Biochemist: The target is a DsrE family protein from the Terrabacteria group: MNKNELNVLWTNGDPITSEHFLLLYTINAQKRGWFDQVNIIVWGSPAKLIIENKRIQELVKEAMAIGVNVSGCLHCAQELGVDKELEAMGIKLEYKGIPLTELIKGDHKLITI

The starting nanobody, numbered sequentially, is: QVQLVESGGSLVQPGGSLRLSCAASGRKVSRLTIGWFRQAPGKEREFVAAILWRDGSTNYADSAKGRFTLSRDNTKNTVYLQMNSLKPDDTAVYYCAAVFSKVLVTTARYFYYWGQGTQVTVSS

Co-folded model of the target and the binder:
């Protein structure tokens, strides 16, 4: 059931906001059961942030280890030169235009950070 | 919003058996991963076993395999750790822990809810 799923479009590359809002909230939301499933979609500069910032990378790994689904935009990751590193972390990369459009048009919970 | 209460810790002789219980209360308990961890004096807390409530899948530490068995009672919201062939090295405070996850989590710092602990002592 997608009614109790949270989808977070992660576009903010600032490490403070990424750690202290996005990753703090999504990790806690999953751990504390506020949603049945939390999904993060990496798009833009956060793709590079994940690879370049060790603390952010550790938090993304923690999110994944507790069952948060982390995926990203393939085109963006390729343009930024981090696609292979993100895939090595287990982050699924795919073209996200149609999936994002479906989230926006459908009855889904989607926030952008 | 989830509370865990361990029970069943006791003094037993080497080779003996003991069953620990972890009673979970609160909202949506069936979506939890439940884990058992233990800590001996002066040592770090270590993973013992975990069970994913949804499908009953389990993971055991190497030190527990073949001797310890997890089970669950959905009507009492209780997880049991059956410990057989106990050794002095099993002496520790045993903790029940929980996290809302669809995956079988085995790392202590990823667990959010913790019980108070129950003492198990294996001694002649």
């Amino acid at each position: 059931m997608n009614k109790n799923e949270l989808n977070v479009l992660w576009t903010n590359g600032d490490p403070i906001t990424s750690e202290h809002f996005l990753l703090l909230y999504t990790i806690n939301a999953q751990k504390r059961g506020w949603f049945d499933q939390v999904n993060i979609i990496v798009w833009g500069s956060p793709a590079k942030l994940i690879i370049e910032n060790k603390r952010i990378q550790e938090l993304v790994k923690e999110a994944m280890a507790i069952g948060v689904n982390v995926s990203g935009c393939l085109h963006c990751a390729q343009e930024l030169g981090v696609d292979k590193e993100l895939e090595a972390m287990g982050i699924k990369l795919e073209y996200k235009g149609i999936p994002l459009t479906e989230l926006i048009k459908g009855d889904h919970k989607l926030i952008t950070i | 919003q989830v509370q865990l209460v361990e029970s069943g810790g006791s003094l037993v002789q080497p080779g003996g058996s003991l069953r620990l219980s972890c009673a979970a209360s609160g909202r949506k308990v069936s979506r939890l991963t439940i884990g058992w961890f233990r800590q001996a004096p002066g040592k770090e807390r270590e993973f013992v076993a975990a069970i994913l409530w949804r499908d009953g899948s389990t993971n055991y530490a190497d030190s527990a395999k073949g001797r310890f068995t997890l089970s669950r009672d959905n009507t009492k919201n209780t997880v049991y750790l059956q410990m057989n062939s106990l050794k002095p090295d099993d002496t520790a405070v045993y903790y029940c822990a929980a996290v809302f996850s669809k995956v079988l989590v085995t790392t202590a710092r990823y667990f959010y809810y913790w019980g108070q602990g129950t003492q198990v002592t294996v001694s002649s």

Structural biologist: Every structure and outcome here comes from prediction, with no affinity measured.

Biochemist: What do K28→R and T33→N in CDR1 do, together with V99→L in CDR3?

Structural biologist: The predicted effect is strongly positive, and this mutant becomes the working design. R28 keeps the salt bridge to target D36, while position 33 stays off the interface. The longer L99 retains target K31 and also reaches I66, as binder V105 now does. A backbone hydrogen bond to K31 passes from binder R109 to Y110. Better hydrophobic cover of I66 may help, but no swap is isolated.

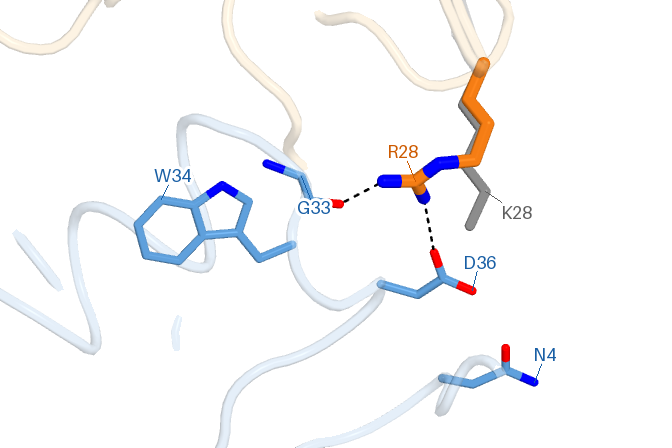
K28→R near target G33, W34 and D36, with the old side chain gray, the new one orange and target residues blue. The close-ups each come from a single predicted structure, whose polar contacts are dashed; the discussion ignores those that don't recur across predictions.

Biochemist: How about R31→Q in CDR1 with Y110→W in CDR3?

Structural biologist: A large negative effect is predicted. Neutral glutamine gives up the salt bridge to target D36. W110 still lies against target E62, A65 and I66 but loses the backbone bond to K31. Binder R28 gains target G33, while V105 leaves I66. Either swap could be responsible.

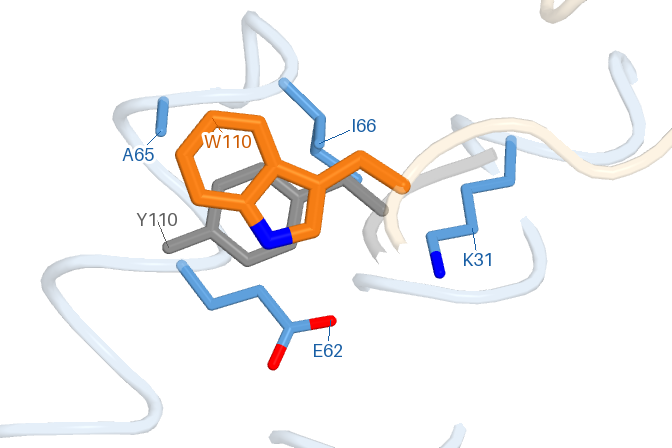
Y110→W with target K31, E62, A65 and I66.

Biochemist: And F100→V, S101→D and Y113→L, all in CDR3?

Structural biologist: Strongly negative, with no reliable placement predicted. F100 spans target K31, R32 and G33, S101 hydrogen-bonds to the I66 backbone, and Y113 is marginal. Valine offers less surface, and aspartate cannot normally donate a hydrogen bond, so both are suspects.

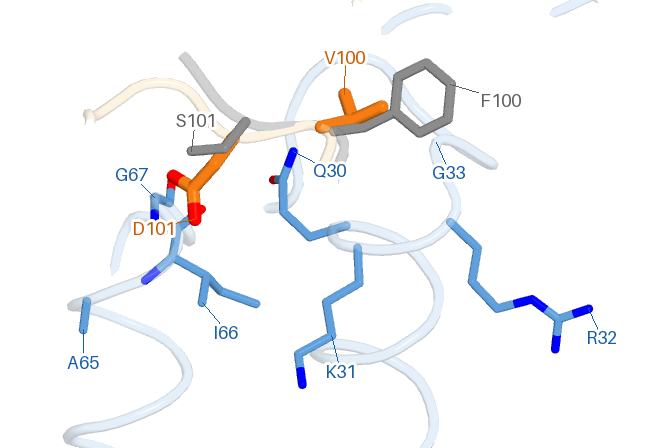
F100→V and S101→D overlaid on the earlier pose, with target Q30 to G33 and A65 to G67.

Biochemist: What happens with S101→M and V103→I?

Structural biologist: The predicted effect is very negative, and the binding mode becomes uncertain. Methionine lacks serine's hydroxyl, and isoleucine adds bulk where V103 meets target I66 and G67. Crowding is possible, though unproven.

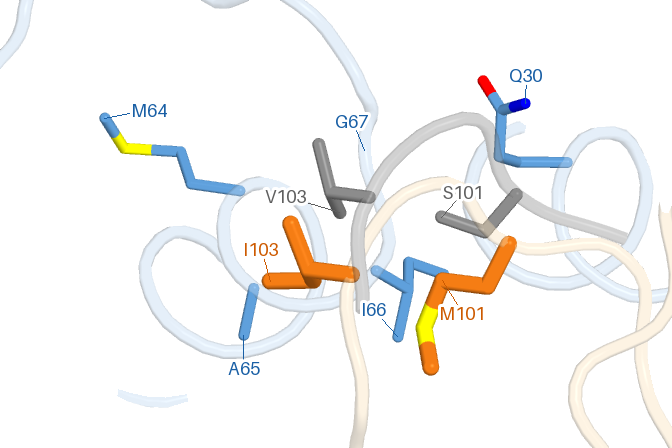
S101→M and V103→I with target Q30 and M64 to G67.

Biochemist: Further along CDR3, what of V105→I, R109→K and Y112→W?

Structural biologist: Together they have a large negative predicted effect, leaving no trustworthy pose. In the working design, V105 touches target I66, R109 pairs with E62, and Y112 rests against K31 and R32, hydrogen-bonding to the latter. Each swap keeps the broad chemistry but changes shape, and I cannot single one out.

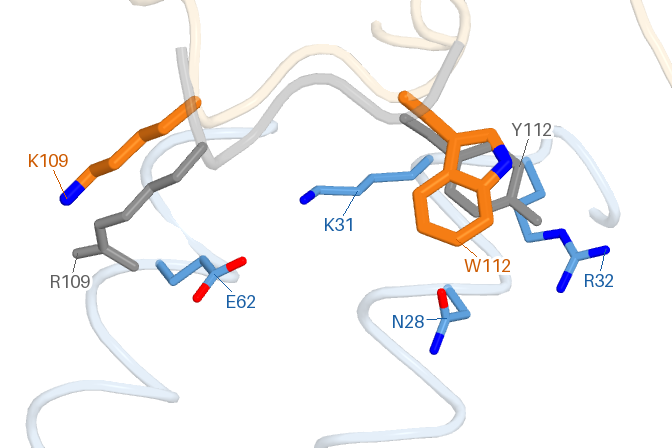
R109→K and Y112→W with target N28, K31, R32 and E62.

Biochemist: Take R27→T in CDR1 with V105→G.

Structural biologist: The prediction is sharply negative. Position 27 has no lasting target contact either way. Glycine drops the contact with target I66, and binder V103 loses I66 too, although Y113 gains a hydrogen bond to the target's R32 backbone. Uncovering I66 or loosening the loop may explain it.

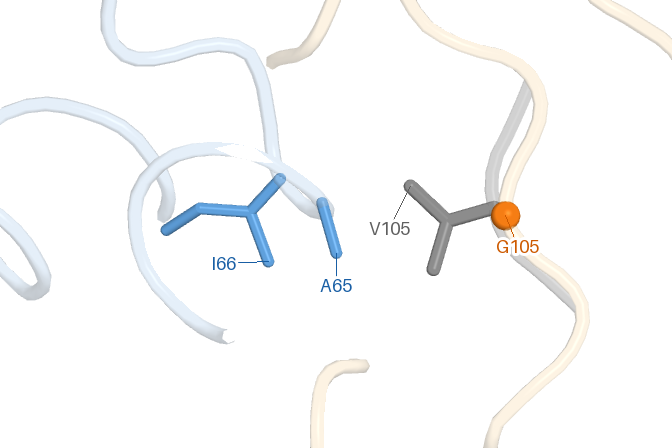
V105→G with target A65 and I66.

Biochemist: What about R31→K and L99→N?

Structural biologist: Their predicted effect is heavily negative, and the complex cannot be modelled with confidence. Lysine keeps the charge that pairs with target D36 but lacks arginine's forked head. Asparagine puts a polar group where leucine meets target K31 and I66. Either could matter.

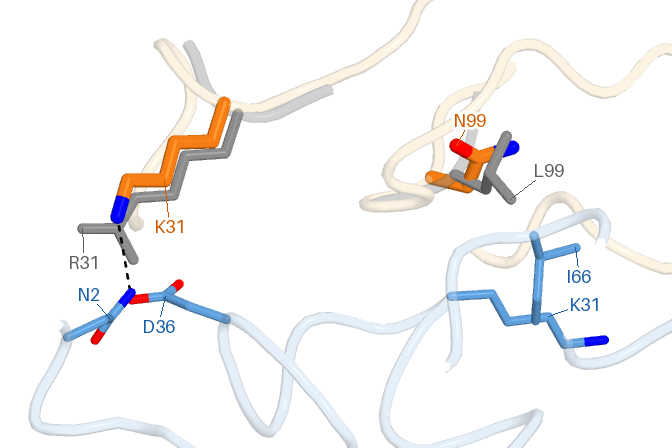
R31→K and L99→N with target N2, K31, D36 and I66.

Biochemist: And T107→V with Y112→A, in CDR3?

Structural biologist: The predicted effect is roughly neutral, so the working design stays. Position 107 remains off the interface. Alanine still touches target K31 and R32, though the hydrogen bond to R32 goes, as does binder Y110's to K31. The tyrosine at 112 appears dispensable.

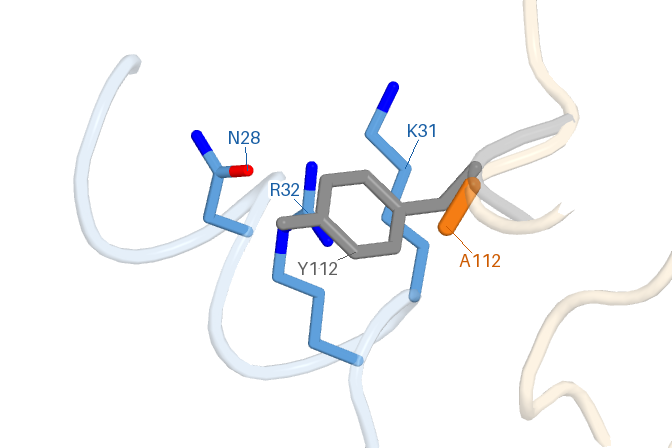
Y112→A with target N28, K31 and R32.

Biochemist: How do F100→I, Y110→F and Y112→T fare?

Structural biologist: The predicted effect is strongly negative, with no dependable pose. Position 100 loses the flat ring lying over target K31 to G33, and 110 loses its hydroxyl beside the E62, A65 and I66 patch. Since 112 tolerates alanine, I suspect those two more, though threonine is not cleared.

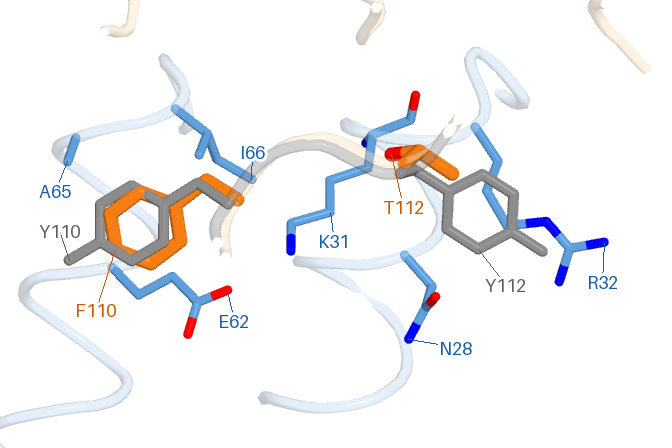
Y110→F and Y112→T overlaid on the earlier pose, with target N28, K31, R32, E62, A65 and I66.

Biochemist: What comes of W53→M in CDR2 and F111→Y in CDR3?

Structural biologist: A positive effect is predicted, and both swaps enter the working design. Neither position holds a steady target contact before or after, so the contacts don't explain the gain.

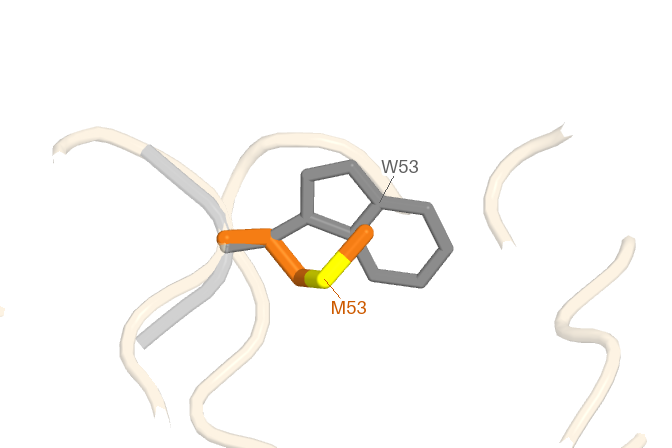
W53→M, with no target residue near enough to draw.

Biochemist: And R31→M with S101→V?

Structural biologist: That mutant is predicted to be strongly negative. Methionine loses the salt bridge to target D36, and valine touches I66 without hydrogen-bonding to its backbone. Binder R28 gains a bond to the target's G33 backbone, while V103 loses G67. Nonpolar side chains seem poor substitutes for these polar links.

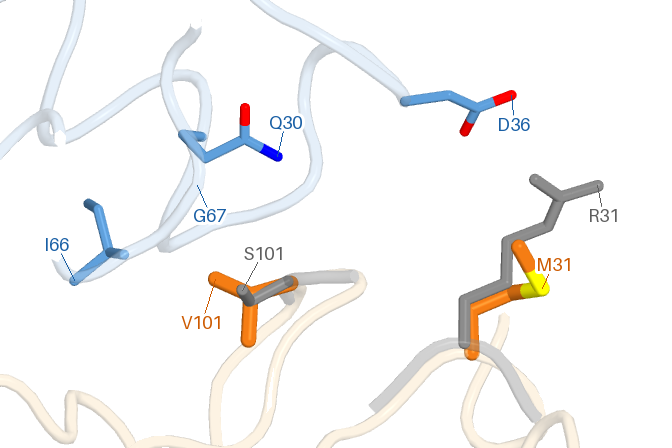
R31→M and S101→V with target Q30, D36, I66 and G67.

Biochemist: What about V105→K and Y112→F?

Structural biologist: The predicted effect is negative and large, and the placement is unreliable. Phenylalanine cannot make tyrosine's hydrogen bond to target R32, but neither can the tolerated alanine. That points tentatively to lysine, which brings a charge beside the target's hydrophobic I66.

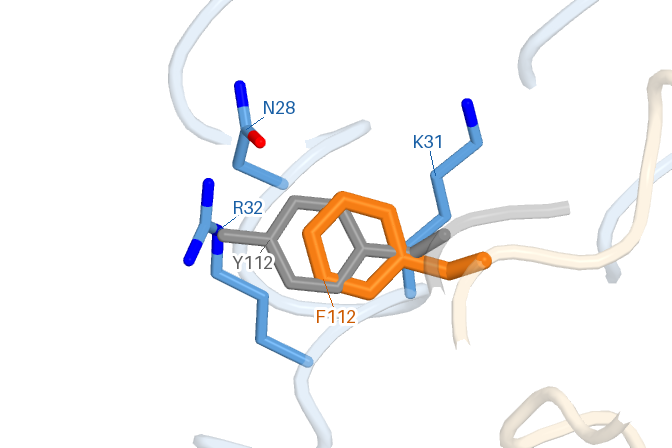
Y112→F with target N28, K31 and R32.

Biochemist: How does R28→H with Y112→Q compare?

Structural biologist: The prediction is essentially unchanged, and neither swap is kept. H28 loses the salt bridge to target D36, but binder K102 forms one, perhaps compensating. Q112 stays against target K31 and R32 without the hydrogen bond.

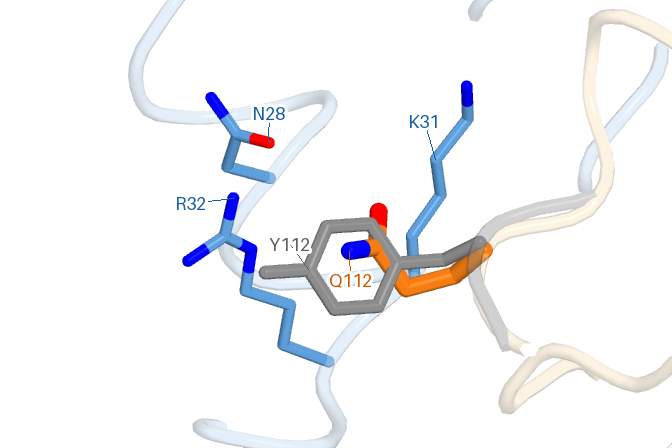
Y112→Q with target N28, K31 and R32.

Biochemist: And Y110→G, Y112→R and Y113→G?

Structural biologist: Predicted to be very negative, with no convincing arrangement. Glycine at 110 removes the ring covering target E62, A65 and I66, while arginine brings positive charge toward target K31 and R32. Two glycines may also slacken CDR3.

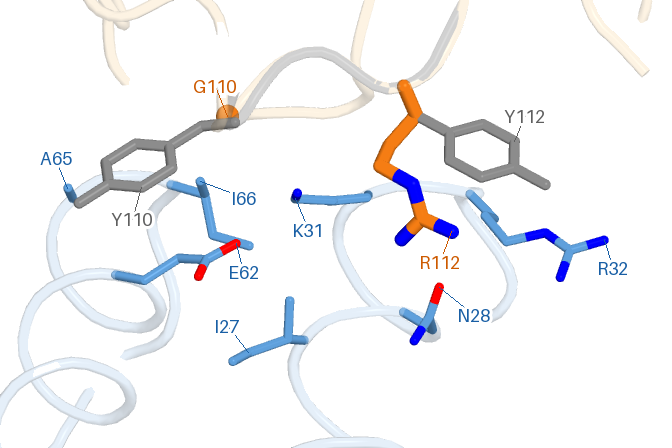
Y110→G and Y112→R overlaid on the earlier pose, with target I27, N28, K31, R32, E62, A65 and I66.

Biochemist: What about R28→H with Y112→I?

Structural biologist: Here the predicted effect is positive, and this becomes the working design. H28 again lets go of target D36, and I112 contacts K31 and R32 without a hydrogen bond. Only position 112 differs from the glutamine mutant, so isoleucine makes that difference, probably by suiting the hydrocarbon stems of those two target side chains.

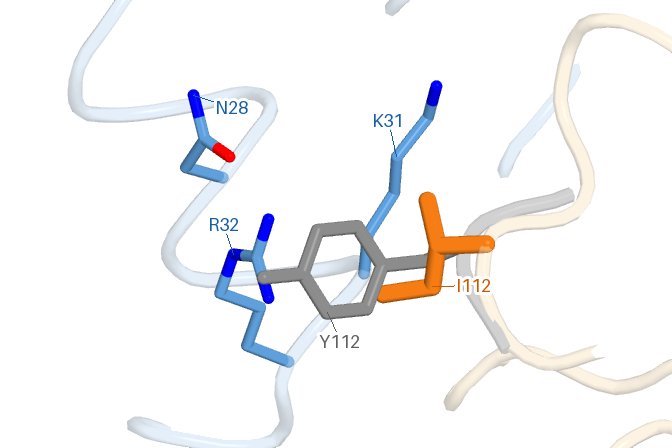
Y112→I with target N28, K31 and R32.

Biochemist: And K102→I with V103→A, in CDR3?

Structural biologist: The predicted effect is strongly negative, and the nanobody shifts position. Isoleucine forfeits the salt bridge to target D36 and only grazes Q37, I66 and G67. Alanine merely brushes A65 and G67, where valine sat against I66 and G67. Both losses plausibly contribute.

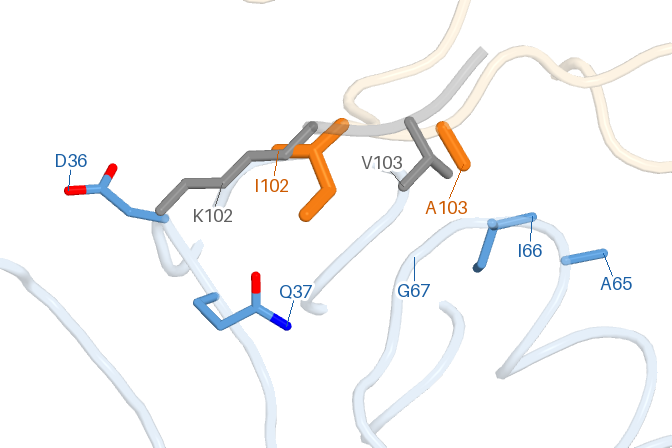
K102→I and V103→A with target D36, Q37 and A65 to G67.

Biochemist: Which design is best overall?

Structural biologist: The one carrying K28→H, T33→N, W53→M, V99→L, F111→Y and Y112→I. Its predicted gain over the start is large, and its modelled interface is confident.

Its sequence is: QVQLVESGGSLVQPGGSLRLSCAASGRHVSRLNIGWFRQAPGKEREFVAAILMRDGSTNYADSAKGRFTLSRDNTKNTVYLQMNSLKPDDTAVYYCAALFSKVLVTTARYYIYWGQGTQVTVSS

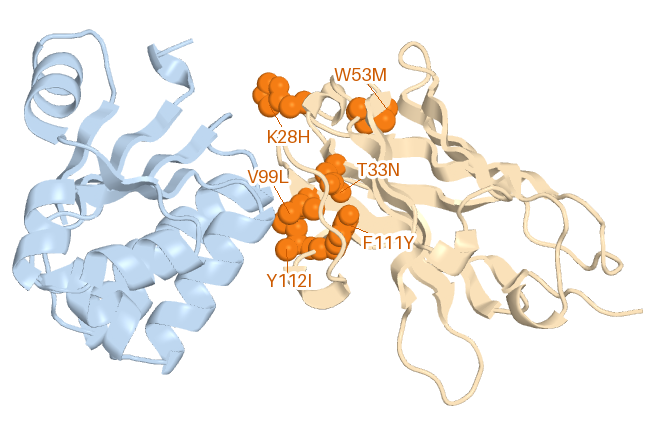
The final complex, with the target pale blue, the binder pale orange and side chains that differ from the start as orange spheres.

Biochemist: So what does this target want from a binder?

Structural biologist: The predictions favor positive charges around target D36, supplied by binder R31, R54 and K102, with the one at 28 dispensable. Along target K31 to G33, they favor nonpolar surfaces: L99, the ring of F100, and isoleucine at 112. The patch around target I66 suits L99, V103 and Y110, with a small serine at 101 bonding to the I66 backbone. The backbones of F100 and Y110 also hydrogen-bond to target K31.

They disfavor mutants that replace binder R31, F100, S101 or Y110, resize V103, or put glycine or lysine at 105. Those swaps all come with others, so each warning is an inference.